# Tuning a nanobody against a putative pre-16S rRNA nuclease

The target is a putative pre-16S rRNA nuclease from the Parcubacteria group.

Target sequence, possibly a single domain: MRYLGIDYGAKRIGVALSDQGGRIAFPKKVISNKGRKTLHSVAMFCDKEKVNAIVLGQSLDYKGKANPIQVAIANWKSKIENLTGLPVHYQSEILTSALAKRSTAKANIDSSAAALILQAYLDKL

Starting nanobody, numbered sequentially along the chain: QVQLVESGGGLVQAGGSLRLSCAASGFTDLDFSMAWYRQAPGKEREWVAAIILNADYQKYADSVKGRFTISRDNAKNTVYLQMNSLKPEDTAVYYCYVDYYDEYWGQGTQVTVSA

Structure prediction before any mutation:
Amino acid sequence: MRYLGIDYGAKRIGVALSDQGGRIAFPKKVISNKGRKTLHSVAMFCDKEKVNAIVLGQSLDYKGKANPIQVAIANWKSKIENLTGLPVHYQSEILTSALAKRSTAKANIDSSAAALILQAYLDKL
Amino acid sequence: QVQLVESGGGLVQAGGSLRLSCAASGFTDLDFSMAWYRQAPGKEREWVAAIILNADYQKYADSVKGRFTISRDNAKNTVYLQMNSLKPEDTAVYYCYVDYYDEYWGQGTQVTVSA
């Protein structure tokens, strides 16, 4: 069981990938969010890497209401499900984003956040 | 304005074949994806297959792998679902889905496979 981790942002999407056993998450890349083209790129990456499930970071505001980014996240979830037929699971990203900011290199912040989101999910299995 | 018209459904005996068509209009480029869903009476809608029109990407549900093939004819703006070795459990209304700036669904075409 190989998992893909996604940290969705309006401008950039962080991507992480697990080992084939689904135990350890690794940061893979950060891609520009160009809407449908990026959606297609992620779908093709899932096929290439033999991904079986997607873990998608979820963010709600302090009152539990969908903010604009969470609406975009929900729409993206639906679209990637329709394109890949893969199950997509939510994972809370609030604490994970704070931990990612403590890691090193700026260039890896979004992919580190994706890996922390994915690892948090895998640790619950 | 994107519009989707499914056709090619009908009644067929088990073991037979049908080819569904999803004719699409209103596209200005090939940078989109299409999928087929099906819904049997009393059941939830089931994902069947998907294609990205400007890439070498086709995916299938396990229940149809090896029997169904999704393909396209860009000159006719049409996506096909070739259904071979049909079984009674393939009986359903088949829906075409497109993701092109917005999401669009067709009205559905009935496929009935008799024993």

All structures and outcomes here are computed predictions, and none has been measured in an experiment.

## The loops facing the target's Arg36 and Met44

The first mutant, p.Tyr101Trp, enlarges a CDR3 ring that rests against the target's Arg36. The predicted change in binding is a large decrease from the starting design, our template. No reliable bound structure emerges, perhaps because tryptophan is too bulky here.

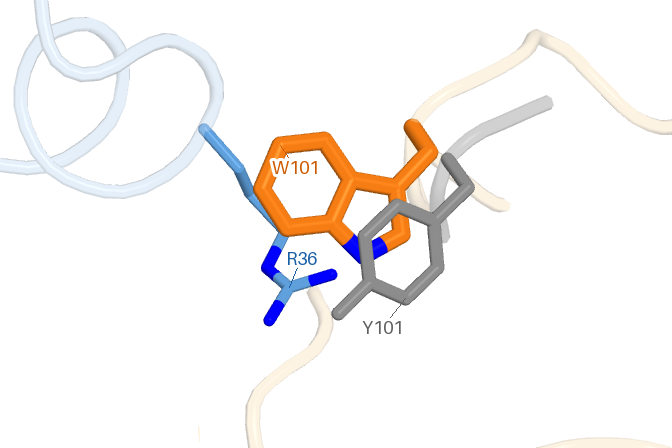
The site of p.Tyr101Trp with the target's Arg36, showing the old side chain in gray, the new one in orange and the target in blue. The close-ups each come from a single predicted structure, whose polar contacts are dashed; the text goes by what most predictions agree on, which may be fewer bonds.

In CDR2, p.Tyr57Asp replaces a ring that lies against the target's Ala43, Met44, Asp47 and Leu83 and hydrogen-bonds to the Leu83 backbone. Predicted affinity is much lower than the template's, and the binder's placement becomes uncertain. Aspartate probably covers this largely nonpolar patch poorly, and Asp47 may repel it.

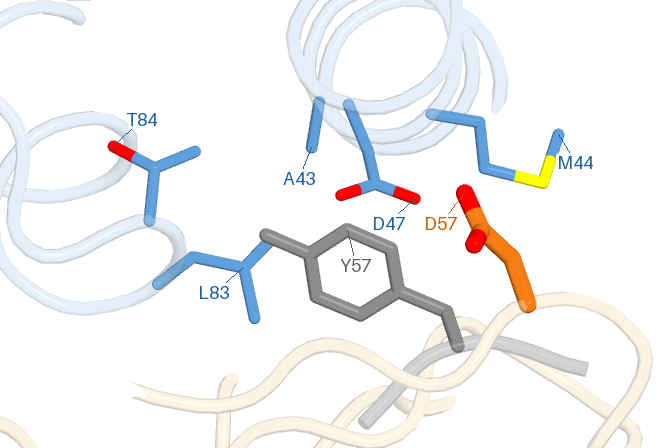
The p.Tyr57Asp change near the target's Met44, Asp47 and Leu83.

The CDR1 change p.Asp31Arg reverses the charge of a residue that meets the target's Arg36 through a salt bridge and a backbone hydrogen bond. It seems highly unfavorable to predicted binding. No dependable complex results, plausibly because arginine is unwelcome beside the target's positive Arg36 and Lys37.

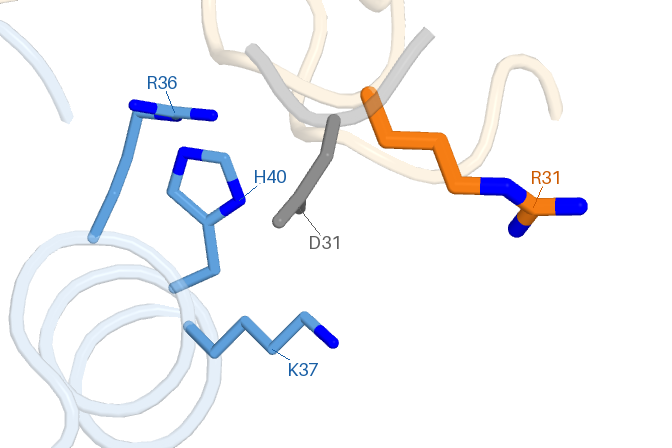
The p.Asp31Arg mutant overlaid on the template's pose, with the target's Arg36, Lys37 and His40.

With p.Asp31Gly, the side chain that pairs with the target's Arg36 is removed altogether. This leaves the modelled hold much looser, with no clear binding position. Added positive charge thus cannot be the whole story at this site: aspartate itself appears to contribute.

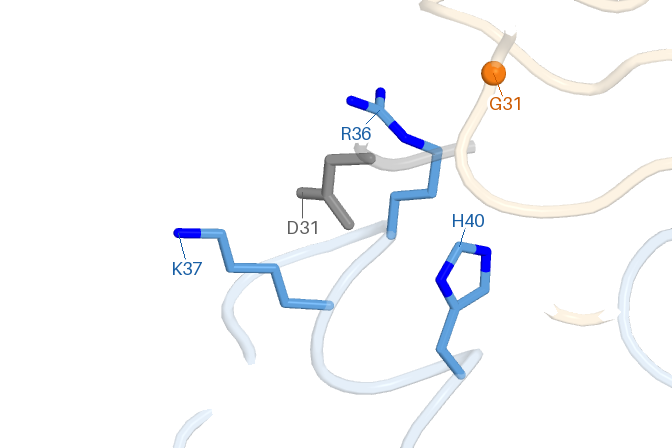
The p.Asp31Gly mutant overlaid on the template's pose, with the target's Arg36, Lys37 and His40.

Back in CDR3, p.Tyr100Trp alters another ring that leans on the target's Arg36. The mutant is predicted to underperform the template badly. Its docking is unresolved, so crowding by the larger ring is only a guess.

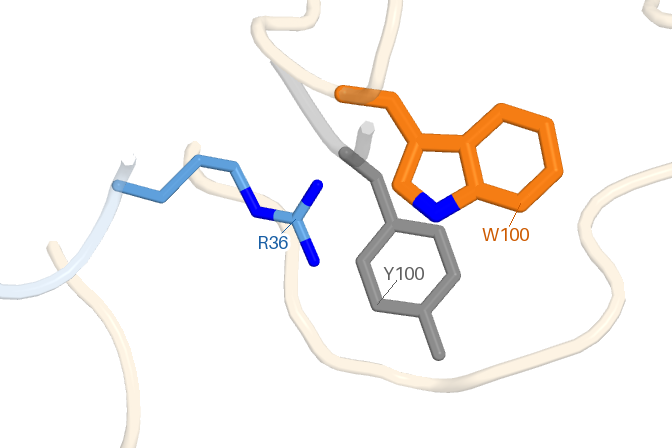
The p.Tyr100Trp change beside the target's Arg36.

The CDR2 change p.Asn54Gly trims a residue with no lasting contact to the target. Computed binding shows essentially no change. Glycine makes no steady contact either. Elsewhere, the binder's Asp31 salt bridge and Tyr101 packing with the target's Arg36 disappear, suggesting that neither is indispensable.

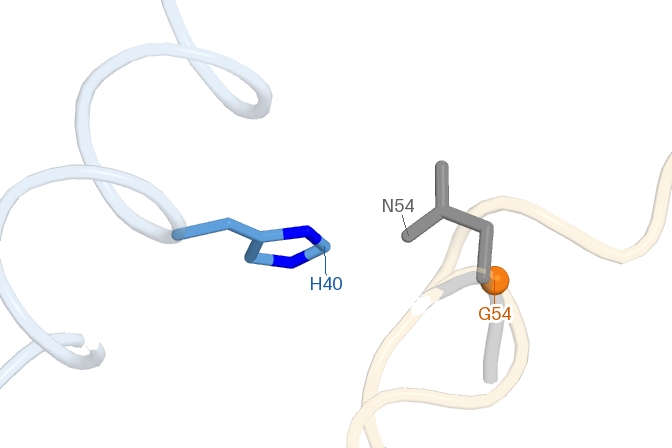
The p.Asn54Gly change with the target's His40.

Next, p.Tyr57Lys puts a positive charge in place of the ring covering the target's Met44, Asp47 and Leu83. Predicted affinity falls far below the template's, and no convincing complex forms. Lysine could in principle pair with Asp47, but a flexible chain seems a poor substitute for a flat ring.

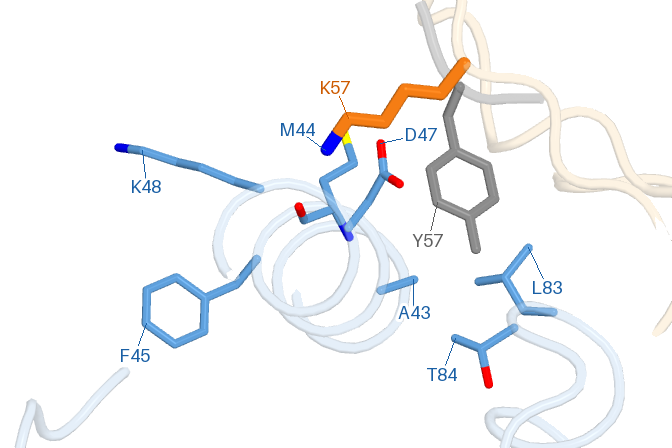
The p.Tyr57Lys mutant overlaid on the template's pose, near the target's Met44, Asp47 and Leu83.

In CDR1, p.Phe32Tyr adds a hydroxyl to a ring that only grazes the target's Arg36 and His40. It seems inconsequential for predicted binding. Tyrosine just brushes His40, probably too peripheral a contact to matter.

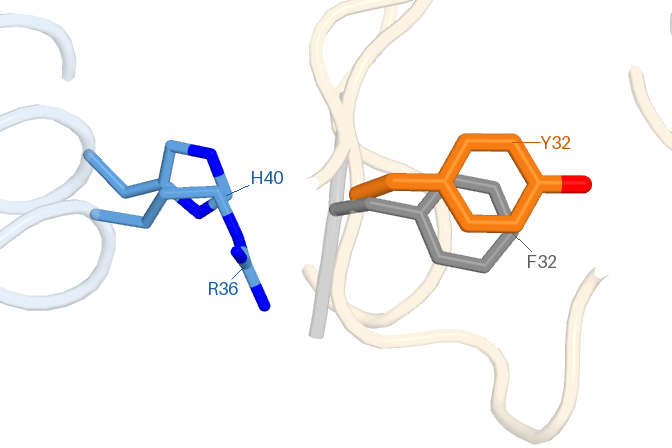
The p.Phe32Tyr change with the target's Arg36 and His40.

The change p.Asp31Tyr swaps the acidic partner of the target's Arg36 for an aromatic ring. The computed grip is much looser, and the complex is poorly defined. A ring can stack against arginine, but here it apparently cannot replace a small acid.

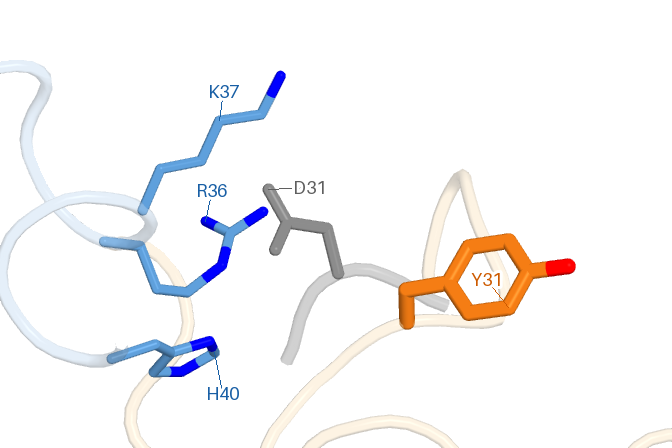
The p.Asp31Tyr mutant overlaid on the template's pose, with the target's Arg36, Lys37 and His40.

With p.Tyr57Arg, a flat, charged guanidinium group replaces the ring over the target's Met44, Asp47 and Leu83. This mutant is predicted to do far worse than the template, again without a trustworthy structure. Charges of both signs have now fared poorly here, which points to a need for aromatic surface.

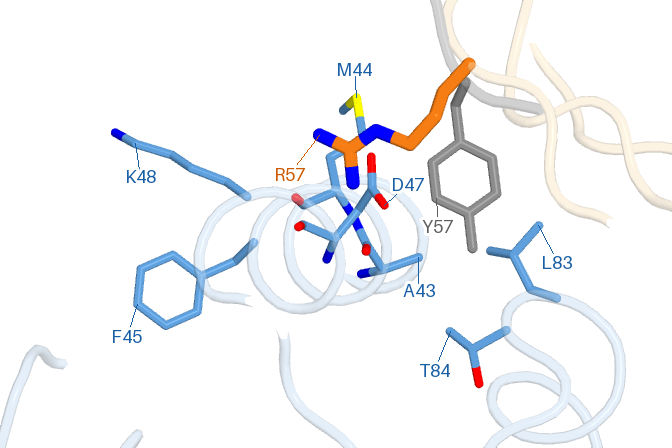
The p.Tyr57Arg mutant overlaid on the template's pose, near the target's Met44, Asp47 and Leu83.

## CDR3 beside the target's Lys79 and Asn82

The change p.Glu103Gln neutralizes a side chain that lies along the target's Lys79 and hydrogen-bonds to its Asn82. The predicted effect is an increase in binding, and this mutant becomes the template. Glutamine keeps both contacts and adds hydrogen bonds to the target's Asn75 and Ser78. An amide can donate as well as accept hydrogen bonds, which likely suits these neutral polar partners. The glutamate had no salt bridge with Lys79 to give up.

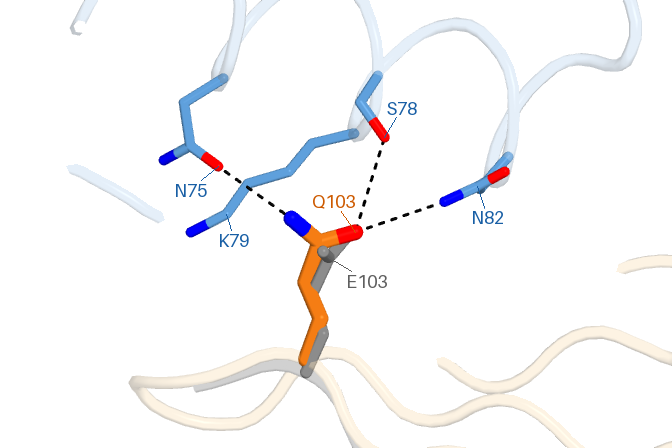
The p.Glu103Gln change among the target's Asn75, Ser78, Lys79 and Asn82.

## CDR1 and CDR2 along the target's Arg36 to Asp47

On the Gln103 template, p.Asp31Tyr again replaces the aspartate paired with the target's Arg36. Predicted affinity is much lower. This time the contacts can be read: tyrosine keeps the backbone hydrogen bond and rests on the target's Lys37, but the salt bridge is gone. That loss may contribute, though p.Asn54Gly tolerated it, so aspartate may also help shape the loop.

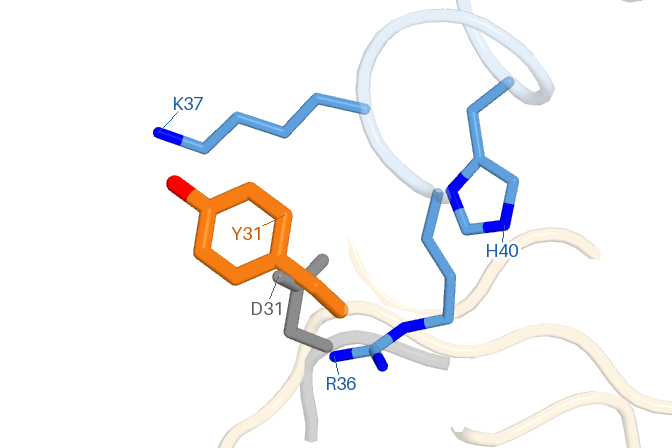
The p.Asp31Tyr change with the target's Arg36, Lys37 and His40.

Nearby, p.Ser33Leu enlarges a small residue tucked against the target's His40. It appears strongly unfavorable to computed binding, and the binder finds no well-supported position. There is probably too little room for a branched side chain.

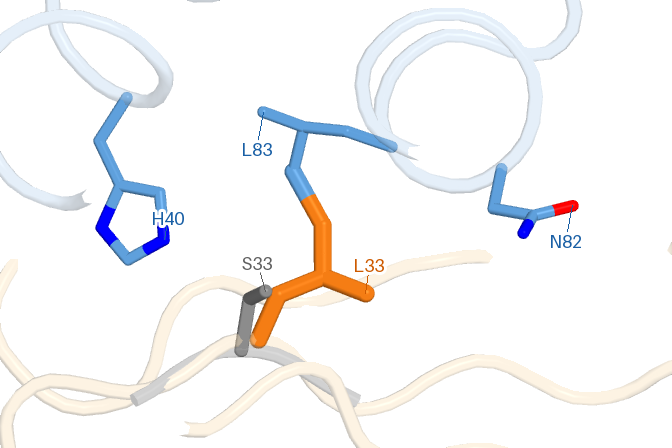
The p.Ser33Leu change with the target's His40, Asn82 and Leu83.

The change p.Tyr57Trp widens the ring that covers the target's Ala43, Met44, Asp47 and Leu83 and bonds to the Leu83 backbone. It leaves the predicted hold tighter, and is carried into the template alongside Gln103. Tryptophan gives up Ala43 and the backbone bond, but still lies against Met44, Asp47 and Leu83 and now hydrogen-bonds to Asp47. The indole likely works by combining nonpolar coverage with an NH donor. Elsewhere, the binder's Lys59 gains a hydrogen bond to the target's Thr84 backbone, and the binder's Tyr101 gains a backbone hydrogen bond to the target's Lys79.

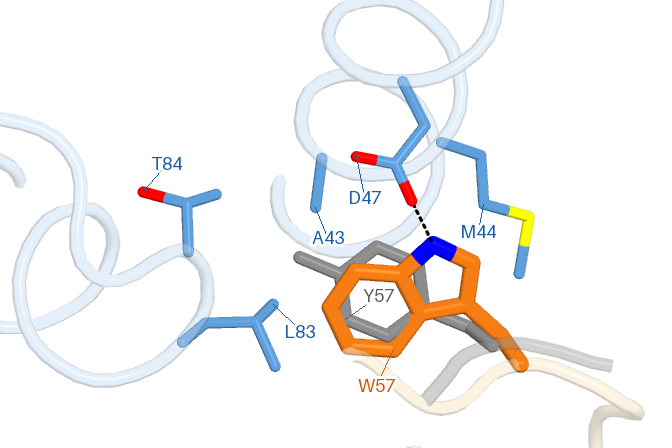
The p.Tyr57Trp change over the target's Ala43, Met44, Asp47, Leu83 and Thr84.

## CDR3 and CDR1 between the target's Asn82 and Arg36

In CDR3, p.Tyr97Arg replaces a ring resting on the target's Asn82. The mutant is predicted to underperform the template. Arginine still touches Asn82 and hydrogen-bonds to the target's Ser78, but its neighbors rearrange. The binder's Asp99 gains packing and a hydrogen bond with Asn82, and its Tyr100 makes a backbone bond to the target's Lys79. Meanwhile, Asp99 loses its salt bridge to Lys79, the binder's Trp47 loses its packing against Asn82, and its Lys59 lets go of the target's Thr84 backbone. The losses seem to outweigh the gains.

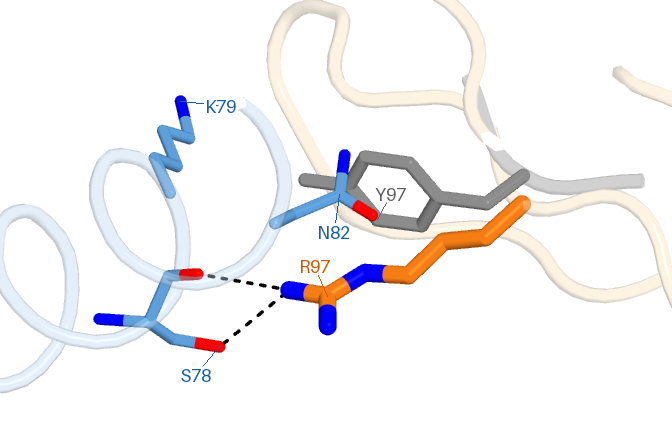
The p.Tyr97Arg change with the target's Ser78, Lys79 and Asn82.

Now p.Phe32Tyr returns on the Trp57/Gln103 template, where phenylalanine still only skims the target's Arg36 and His40. The predicted change in binding is negligible. Tyrosine skims the same residues, and its hydroxyl apparently finds nothing useful to do.

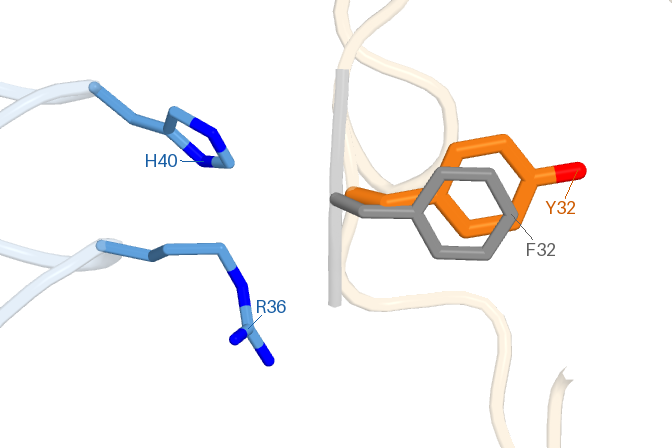
The p.Phe32Tyr change beside the target's Arg36 and His40.

The change p.Tyr101His shrinks a residue that rests on the target's Arg36 and makes a backbone hydrogen bond to its Lys79. Predicted affinity is about the same, so tyrosine stays. Histidine trades those contacts for a hydrogen bond to Arg36, while the binder's Tyr100 loses its packing there. The exchange appears roughly even.

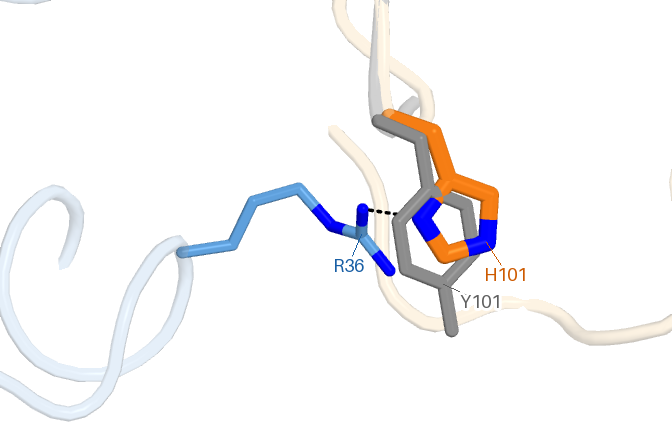
The p.Tyr101His change with the target's Arg36.

With p.Asp99Glu, an acid that lies against the target's Lys79 and forms a salt bridge with it grows by one carbon. This seems unfavorable to predicted binding. Glutamate keeps those interactions and also touches the target's Arg36 and Leu39, so the contacts do not explain the decline.

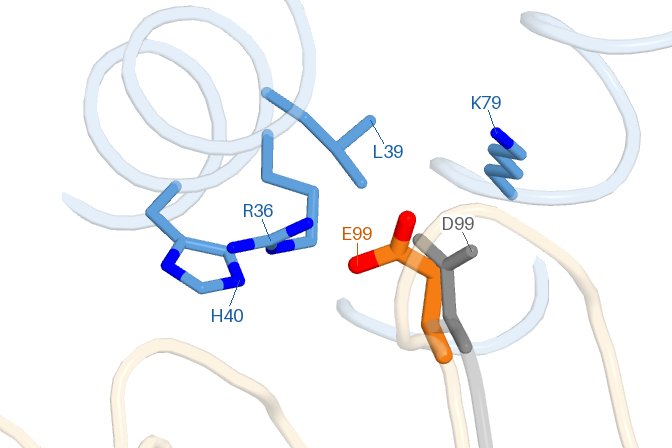
The p.Asp99Glu change with the target's Arg36, Leu39, His40 and Lys79.

## The whole interface

The best design is p.Tyr57Trp/p.Glu103Gln. It is predicted to bind far better than the starting nanobody, with a confidently modelled interface.

Final sequence: QVQLVESGGGLVQAGGSLRLSCAASGFTDLDFSMAWYRQAPGKEREWVAAIILNADWQKYADSVKGRFTISRDNAKNTVYLQMNSLKPEDTAVYYCYVDYYDQYWGQGTQVTVSA

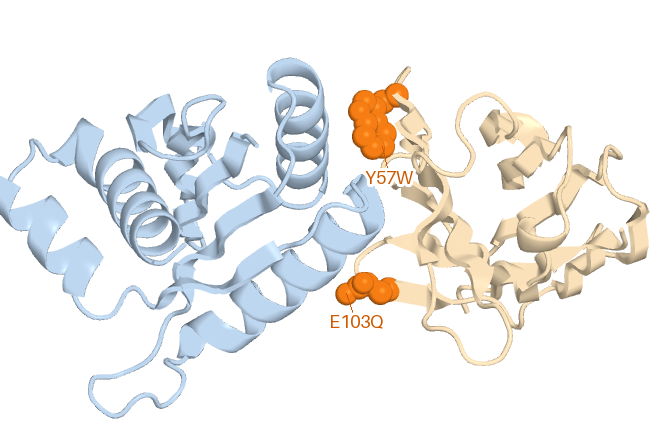
The final complex, with the target in pale blue, the binder in pale orange and the changed side chains, Trp57 and Gln103, as orange spheres.

On the target's Met44 and Leu83 patch, the predictions favor aromatic coverage from binder position 57, best of all a tryptophan that also bonds to the target's Asp47. The binder's Ala50, Ile52 and Lys59 support this region, though they were never varied.

Around the target's Asn82, the predictions favor a neutral amide at binder position 103, tyrosine at 97 and a short acid at 99 to pair with the target's Lys79. The binder's framework residues Tyr37 and Trp47, also unvaried, hydrogen-bond to Asn82.

Near the target's Arg36 and His40, they favor aspartate at binder position 31, even though the final model gives the Arg36 salt bridge to the binder's Asp29. They also favor a small residue at 33, tyrosine at 100, and tyrosine or histidine at 101. Binder positions 32 and 54 tolerate the changes tried.

The predictions argue against charged residues at 57, replacing Asp31, arginine at 97, a longer acid at 99, and extra bulk at 33, 100 or 101.